The starting design was a 116-residue nanobody against the Legionella flagellar protein FlgN, with its CDR2 and CDR3 loops resting on a mostly helical surface. All structures and binding effects described here come from computation rather than experiment.

Target sequence: MAKNNTWYGLNLLPIYVEIVESQLEAAHAQLEKLQAAESQIEGIDPRTLMRLNKLYSSQKMDNWVFFDQCKQWRNSNPNTEQLRLIAYVEKNAAQLDLISRQILVLIESLQQKRRQEMADTGFDWLLKTFSGKSR

Starting nanobody: EVQLVESGGGLVQAGGSLRLFCAASGFTVEGNSIAWLRQAPGKRREWVALISVKGNIFYADSVKDRFTISRDNAKNTVSLQMNSLKPEDTAIYFCARLRGGRFDLWGQGTQVTVSS

Here is the predicted structure of the unmutated complex.
């Protein structure tokens, strides 16, 4: 984002409220789904985990945009209601950053568990093949 | 693979009307924030009209009551009806998607020229 003379004026503040709310709601829902999947790792497509990792990595990298925009708005003489909405955007953007990081940690954990499960299954198959046991 | 393409620009006399279209491909305009912006010669790009994720509509003060933004989900387009055009409205008009707090996808722009 450019310096404090960009075309992101206070008149866009209501739209940023909608954007950060929508993204935070989606992130909360995604975290809940991933947490529920921890006991059922076979139910999660590895390609889905990769897509989610890319999505939330990008979202984490871009989250500073909300704070820089709010900084610009605070320096543009906002009224009392606009100050409340700026603070609301800042609060929700901070929560979005936190949830995005939680999602990324959980994705890494799920990917590790899936790799371990596949390794254990492969070892089990090799053990049966080489040992000649029937089980 | 995602893109926005503007059309409908041209030359029009002051007081006239023009309708711009923005076609999206690779994503749907429904559930996305799409804006029209413009850049006049020697000026910075400025936001003009926006339709939000939830379908709420916003206008810059300079175009309020003259311009109308609308979304057509069936055609996957966003349009800008521009009435009572003034020479000051002369600019390249862009459509763009507002996502993650910034305009992350832009069309190439369409020229609108309003003659006296």
């Amino acid at each position: 984002m450019a310096k404090n003379n960009t075309w992101y004026g206070l008149n866009l503040l209501p739209i940023y409220v909608e954007i950060v709310e929508s993204q935070l709601e989606a992130a909360h829902a995604q975290l809940e789904k991933l947490q529920a999947a921890e006991s059922q790792i076979e139910g999660i497509d590895p390609r889905t985990l990769m897509r989610l990792n890319k999505l939330y990595s990008s979202q984490k990298m871009d989250n500073w945009v909300f704070f820089d925009q709010c900084k610009q708005w605070r320096n543009s003489n906002p009224n009392t209601e606009q100050l409340r909405l700026i603070a609301y955007v800042e609060k929700n953007a901070a929560q979005l950053d936190l949830i995005s990081r939680q999602i990324l940690v959980l994705i890494e954990s799920l990917q590790q568990k899936r790799r371990q499960e596949m390794a254990d299954t492969g070892f089990d198959w090799l053990l049966k093949t080489f040992s000649g046991k029937s089980r | 693979e995602v893109q926005l393409v503007e059309s409908g620009g041209g030359l029009v006399q002051a007081g006239g009307s023009l309708r711009l279209f923005c076609a999206a491909s690779g994503f749907t305009v429904e559930g996305n924030s799409i804006a029209w912006l413009r850049q006049a010669p020697g000026k910075r790009r400025e936001w003009v009209a926006l339709i939000s994720v939830k379908g709420n509509i916003f206008y810059a003060d300079s175009v309020k009551d003259r311009f109308t933004i609308s979304r057509d989900n069936a055609k996957n387009t966003v349009s800008l009806q521009m009435n009572s055009l003034k020479p000051e409205d002369t600019a390249i008009y862009f459509c763009a998607r507002l996502r993650g707090g910034r305009f992350d996808l832009w069309g190439q722009g369409t020229q609108v020229t309003v003659s006296s």

Residues are numbered sequentially along each chain, not by an antibody scheme. In CDR2, Leu50, Ser52 and Phe58 gathered around target Ile15, Ser52 and Asn56 hydrogen-bonded to target Glu18, and Lys54 formed a salt bridge with target Glu21. In CDR3, Leu98 lay against target Ile15, Tyr16 and Ile19, Gly100 and Gly101 made backbone hydrogen bonds to target Gln23 and Tyr16 respectively, and Arg102 paired with target Asp62.

Introducing Ser33Arg/Leu50Arg was predicted to weaken binding sharply. In the parent, Leu50 had rested on target Ile15, and Ser33 in CDR1 had grazed target Ile15 and Ile19. The variant could not be placed reliably, probably because long, charged side chains suit this hydrophobic patch poorly.

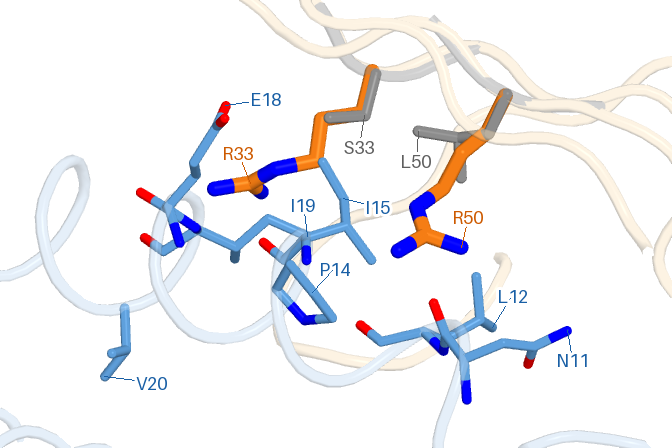
Ser33Arg/Leu50Arg laid onto the parent's pose near target Ile15 and Ile19, with old side chains gray, new ones orange and target residues blue. Here and below, any dashes link polar atoms that lie close in one sampled model; the text goes by what most predictions agree on, which may be fewer bonds.

In CDR3, Arg102Phe reduced modelled binding. Arginine had bridged to target Asp62 and leaned on target Val65, whereas the variant had no dependable pose. Phenylalanine lacks both the charge and the flexibility of arginine, and either difference may have mattered.

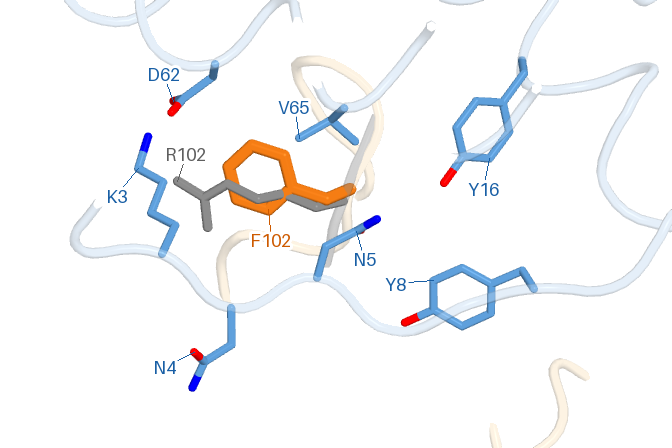
Arg102Phe with target Tyr8, Tyr16, Asp62 and Val65.

Predicted affinity improved after Asn56Met/Gly101Pro, and this variant became the parent. Pro101 kept the backbone hydrogen bond to target Tyr16 and added packing against target Tyr16, Val65 and Phe66, while binder Arg102 shifted its packing from target Val65 to Asp62. Met56 gave up asparagine's hydrogen bond and only brushed target Glu18. A proline ring covering nonpolar surface and stiffening the loop is a plausible explanation, though neither mutation was tried alone.

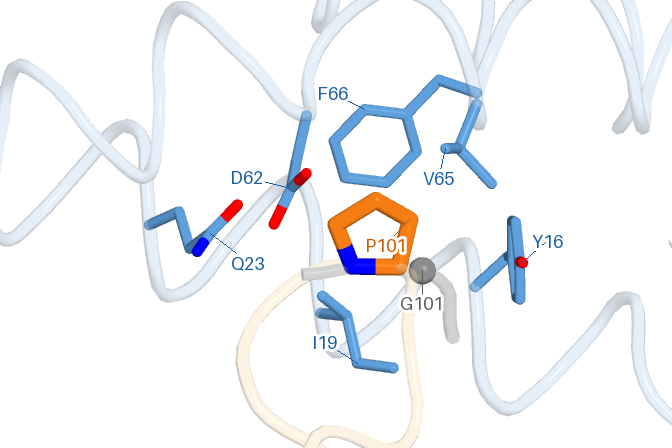
Gly101Pro with target Tyr16, Val65 and Phe66.

After Lys54His/Phe58Glu, the nanobody was expected to bind far more loosely. Lys54 had only skimmed target Glu18 in the parent, but Phe58 had covered target Pro14 and Ile15. No convincing pose emerged. Glutamate would bring a negative charge to that nonpolar surface, close to acidic Glu18, while histidine would remove most of a nearby positive charge.

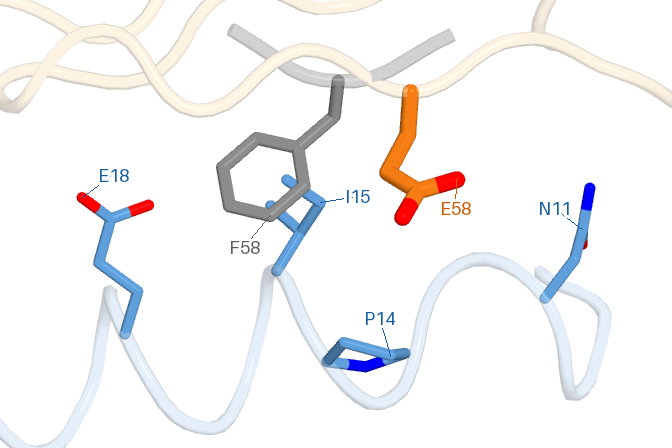
Phe58Glu with target Asn11, Pro14, Ile15 and Glu18.

For Met56Phe/Pro101Ser, the prediction was worse binding. The nanobody moved to a different site, with Phe56 against target Ile41, Lys113, Arg114 and Glu117, and Ser101 against target Trp125. Losing the proline's fit around target Tyr16 may have made the original site less attractive, although the new aromatic ring could also have contributed.

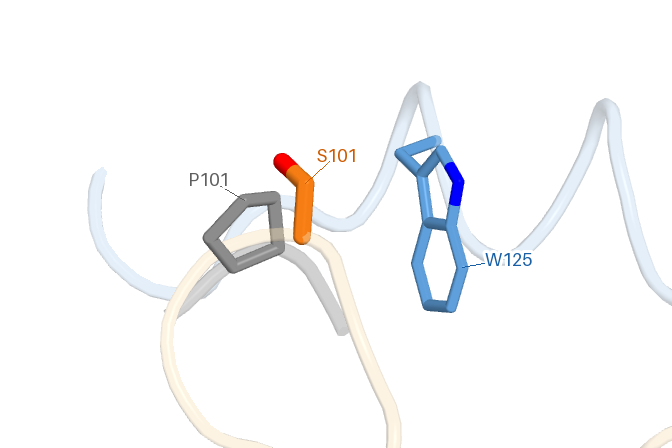
Pro101Ser beside target Trp125, with the parent laid onto the variant's pose.

Phe58Tyr/Arg102Leu was expected to make binding neither much stronger nor much weaker, and it was not kept. Tyr58 retained the packing on target Pro14 and Ile15 and added a hydrogen bond to target Glu18. Leu102 lay against target Asp62 and Val65 without a salt bridge. The gain and loss may have cancelled, or both may have been small; in this pairing, the salt bridge was dispensable.

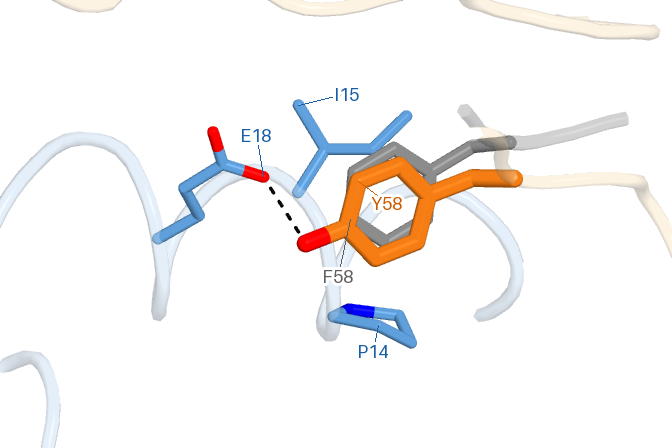
Phe58Tyr with target Pro14, Ile15 and Glu18.

When Gly100Ala/Pro101Asn was introduced, computed binding weakened greatly. Gly100 had made only glancing contact with target Ile19 and Gln23, next to the well-packed Pro101, and the variant had no reliable placement. Polar asparagine may have been a poor substitute for the ring, or the loop may have needed glycine's backbone freedom.

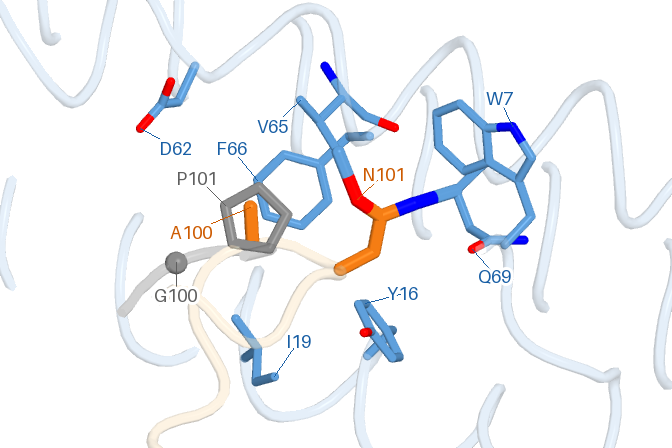
Gly100Ala/Pro101Asn with target Tyr16, Ile19, Val65 and Phe66.

In CDR2, Ser52Lys/Met56Tyr cut predicted binding severely. Ser52 had hydrogen-bonded to target Glu18, with Met56 lightly touching the same residue, and the variant's pose was uncertain. Lysine might seem a natural partner for glutamate, but two larger side chains may have crowded a site that a short serine already reached.

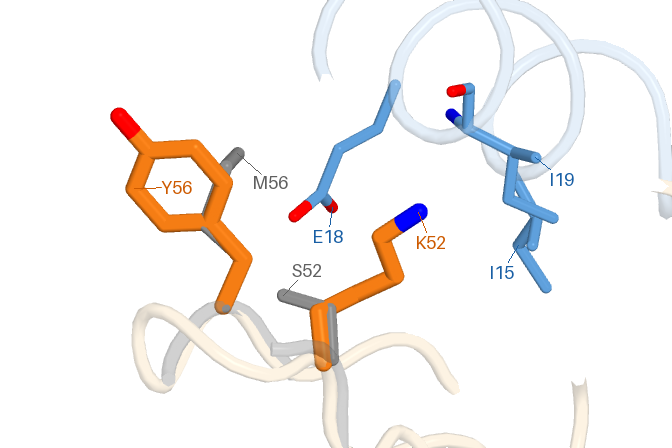
Ser52Lys/Met56Tyr laid onto the parent's pose near target Ile15, Glu18 and Ile19.

Modelled affinity rose after Phe58Pro, which was carried forward. Where phenylalanine had covered target Pro14 and Ile15, proline sat against target Leu12 and Ile15, and binder Met56 gained contact with target Pro14 and Ile15. The smaller ring apparently made room for the methionine, letting the two share the hydrophobic surface.

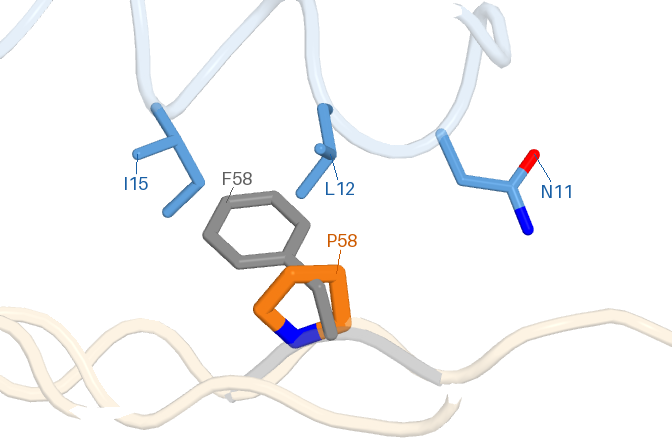
Phe58Pro near target Asn11, Leu12 and Ile15, with the earlier binder laid onto the variant's pose.

After Pro101Leu/Arg102Lys, the nanobody was predicted to bind much more loosely. Yet Leu101 kept the backbone hydrogen bond to target Tyr16 and still met target Val65 and Phe66, trading contact with Asp62 for Ile19. Lys102 preserved the salt bridge to target Asp62. These contacts do not explain so large a loss.

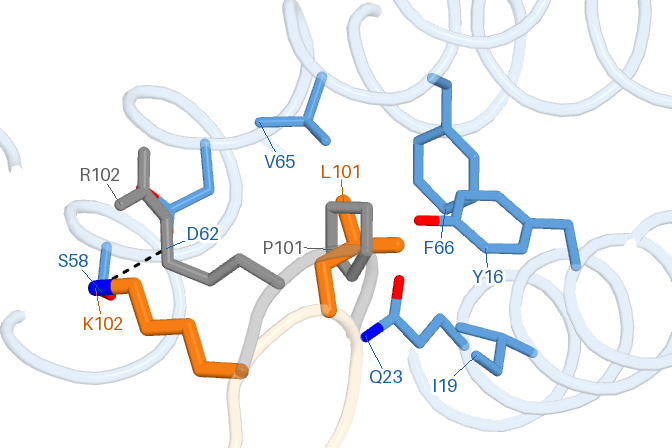
Pro101Leu/Arg102Lys with target Tyr16, Ile19, Asp62, Val65 and Phe66.

The computed verdict on Val53Thr/Gly100Phe was far worse binding. Thr53 added a side-chain hydrogen bond to target Glu18 alongside the existing backbone one. Phe100 reached well beyond glycine's light contacts, meeting target Tyr16, Ile19, Val20, Gln23, Phe66, Ala93 and Leu96. The richer interface does not account for the result; loop strain or crowding is one possibility.

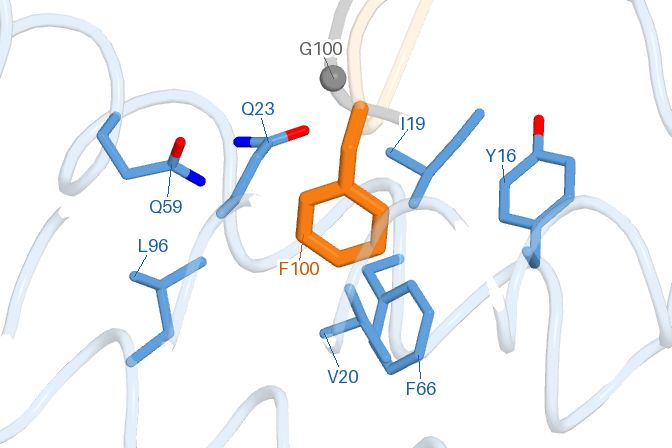
Gly100Phe with target Tyr16, Ile19, Val20, Gln23, Phe66 and Leu96.

There was reason to expect that Val53Ala left binding about the same, and the parent kept its valine. The backbone hydrogen bond to target Glu18 gave way to a faint contact, suggesting that neither this bond nor valine's branched side chain contributed much.

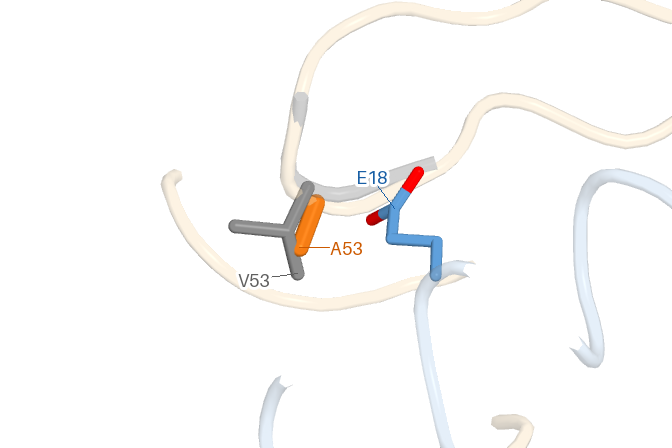
Val53Ala with target Glu18.

With Leu50Ser/Leu98Met introduced, predicted binding stayed roughly level, and neither mutation was retained. Ser50 only grazed target Leu12 and Ile15, but the pose shifted, and Met98 lay against target Tyr8, Leu12 and Ile15 instead of Ile19. Binder Phe103 and Trp106 also reached target Thr6. Methionine may have supplied the hydrophobic cover that serine gave up.

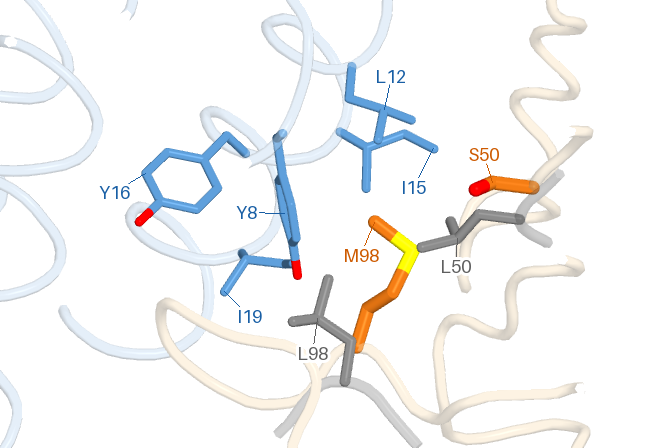
Leu50Ser/Leu98Met with target Tyr8, Leu12, Ile15 and Ile19.

Pro58Thr/Phe103Leu reduced computed binding. Thr58 still touched target Ile15 and hydrogen-bonded to the backbone of target Asn11, but lost proline's contact with target Leu12. In CDR3, Phe103 had rested on target Trp7, whereas Leu103 found no stable partner. Lost nonpolar packing at either position could have outweighed the new hydrogen bond.

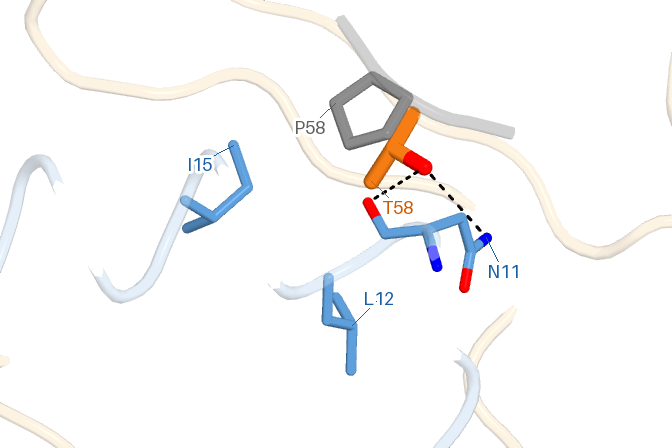
Pro58Thr with target Asn11, Leu12 and Ile15.

Predicted affinity improved after Ser33Leu/Leu50Phe, and both mutations were kept. Ser33 had made no consistent contact in the parent, but Leu33 reached target Ile15 and Ile19. Phe50 covered target Leu12 as well as Ile15. Elsewhere, binder Lys54 regained its salt bridge to target Glu21, while binder Tyr59 lost a backbone hydrogen bond to target Asn11. Together, the larger nonpolar side chains probably filled the space over the helix more completely.

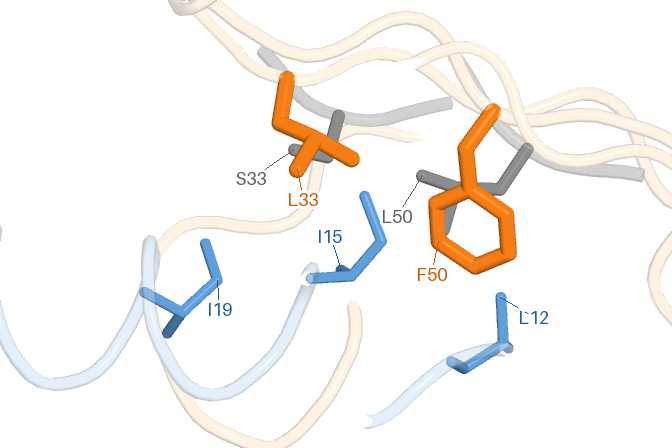
Ser33Leu/Leu50Phe with target Leu12, Ile15 and Ile19.

The best design overall carried Ser33Leu/Leu50Phe/Asn56Met/Phe58Pro/Gly101Pro. It was predicted to bind far better than the starting nanobody, and its interface was modelled with confidence.

Final sequence: EVQLVESGGGLVQAGGSLRLFCAASGFTVEGNLIAWLRQAPGKRREWVAFISVKGMIPYADSVKDRFTISRDNAKNTVSLQMNSLKPEDTAIYFCARLRGPRFDLWGQGTQVTVSS

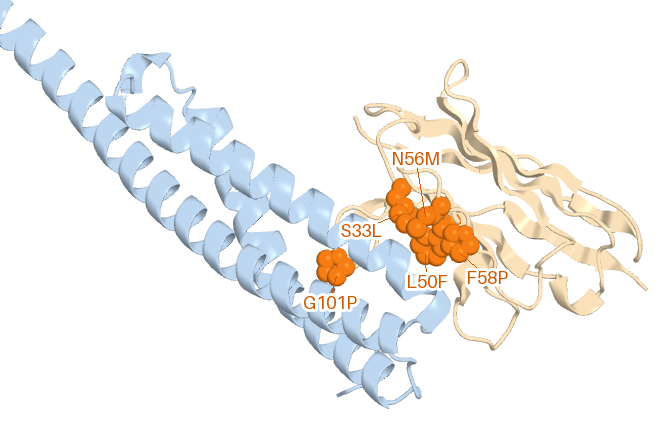
The whole final complex, with the target pale blue, the binder pale orange and the side chains that differ from the start as orange spheres.

The predictions favored nonpolar cover for the helical face formed by target Leu12, Pro14, Ile15 and Ile19, supplied by binder Leu33, Trp47, Phe50, Met56, Pro58 and Leu98. Serine at binder position 50 was tolerated alongside Met98, so the source of that cover seemed somewhat flexible. At the acidic edge, the best design kept a small hydrogen-bonding Ser52 for target Glu18 and a positive Lys54 for target Glu21. In CDR3, the predictions favored Gly100 followed by a compact Pro101, bonded through its backbone to target Tyr16 and seated against target Val65 and Phe66. Binder Arg102 suited target Asp62, although leucine was tolerated there alongside Tyr58.

The predictions argued against phenylalanine at binder position 102 and, from paired mutations only, against charges at 33, 50 or 58, a long side chain at 52, and replacing Gly100 or Pro101. Extra contacts alone were no guarantee of better predicted binding.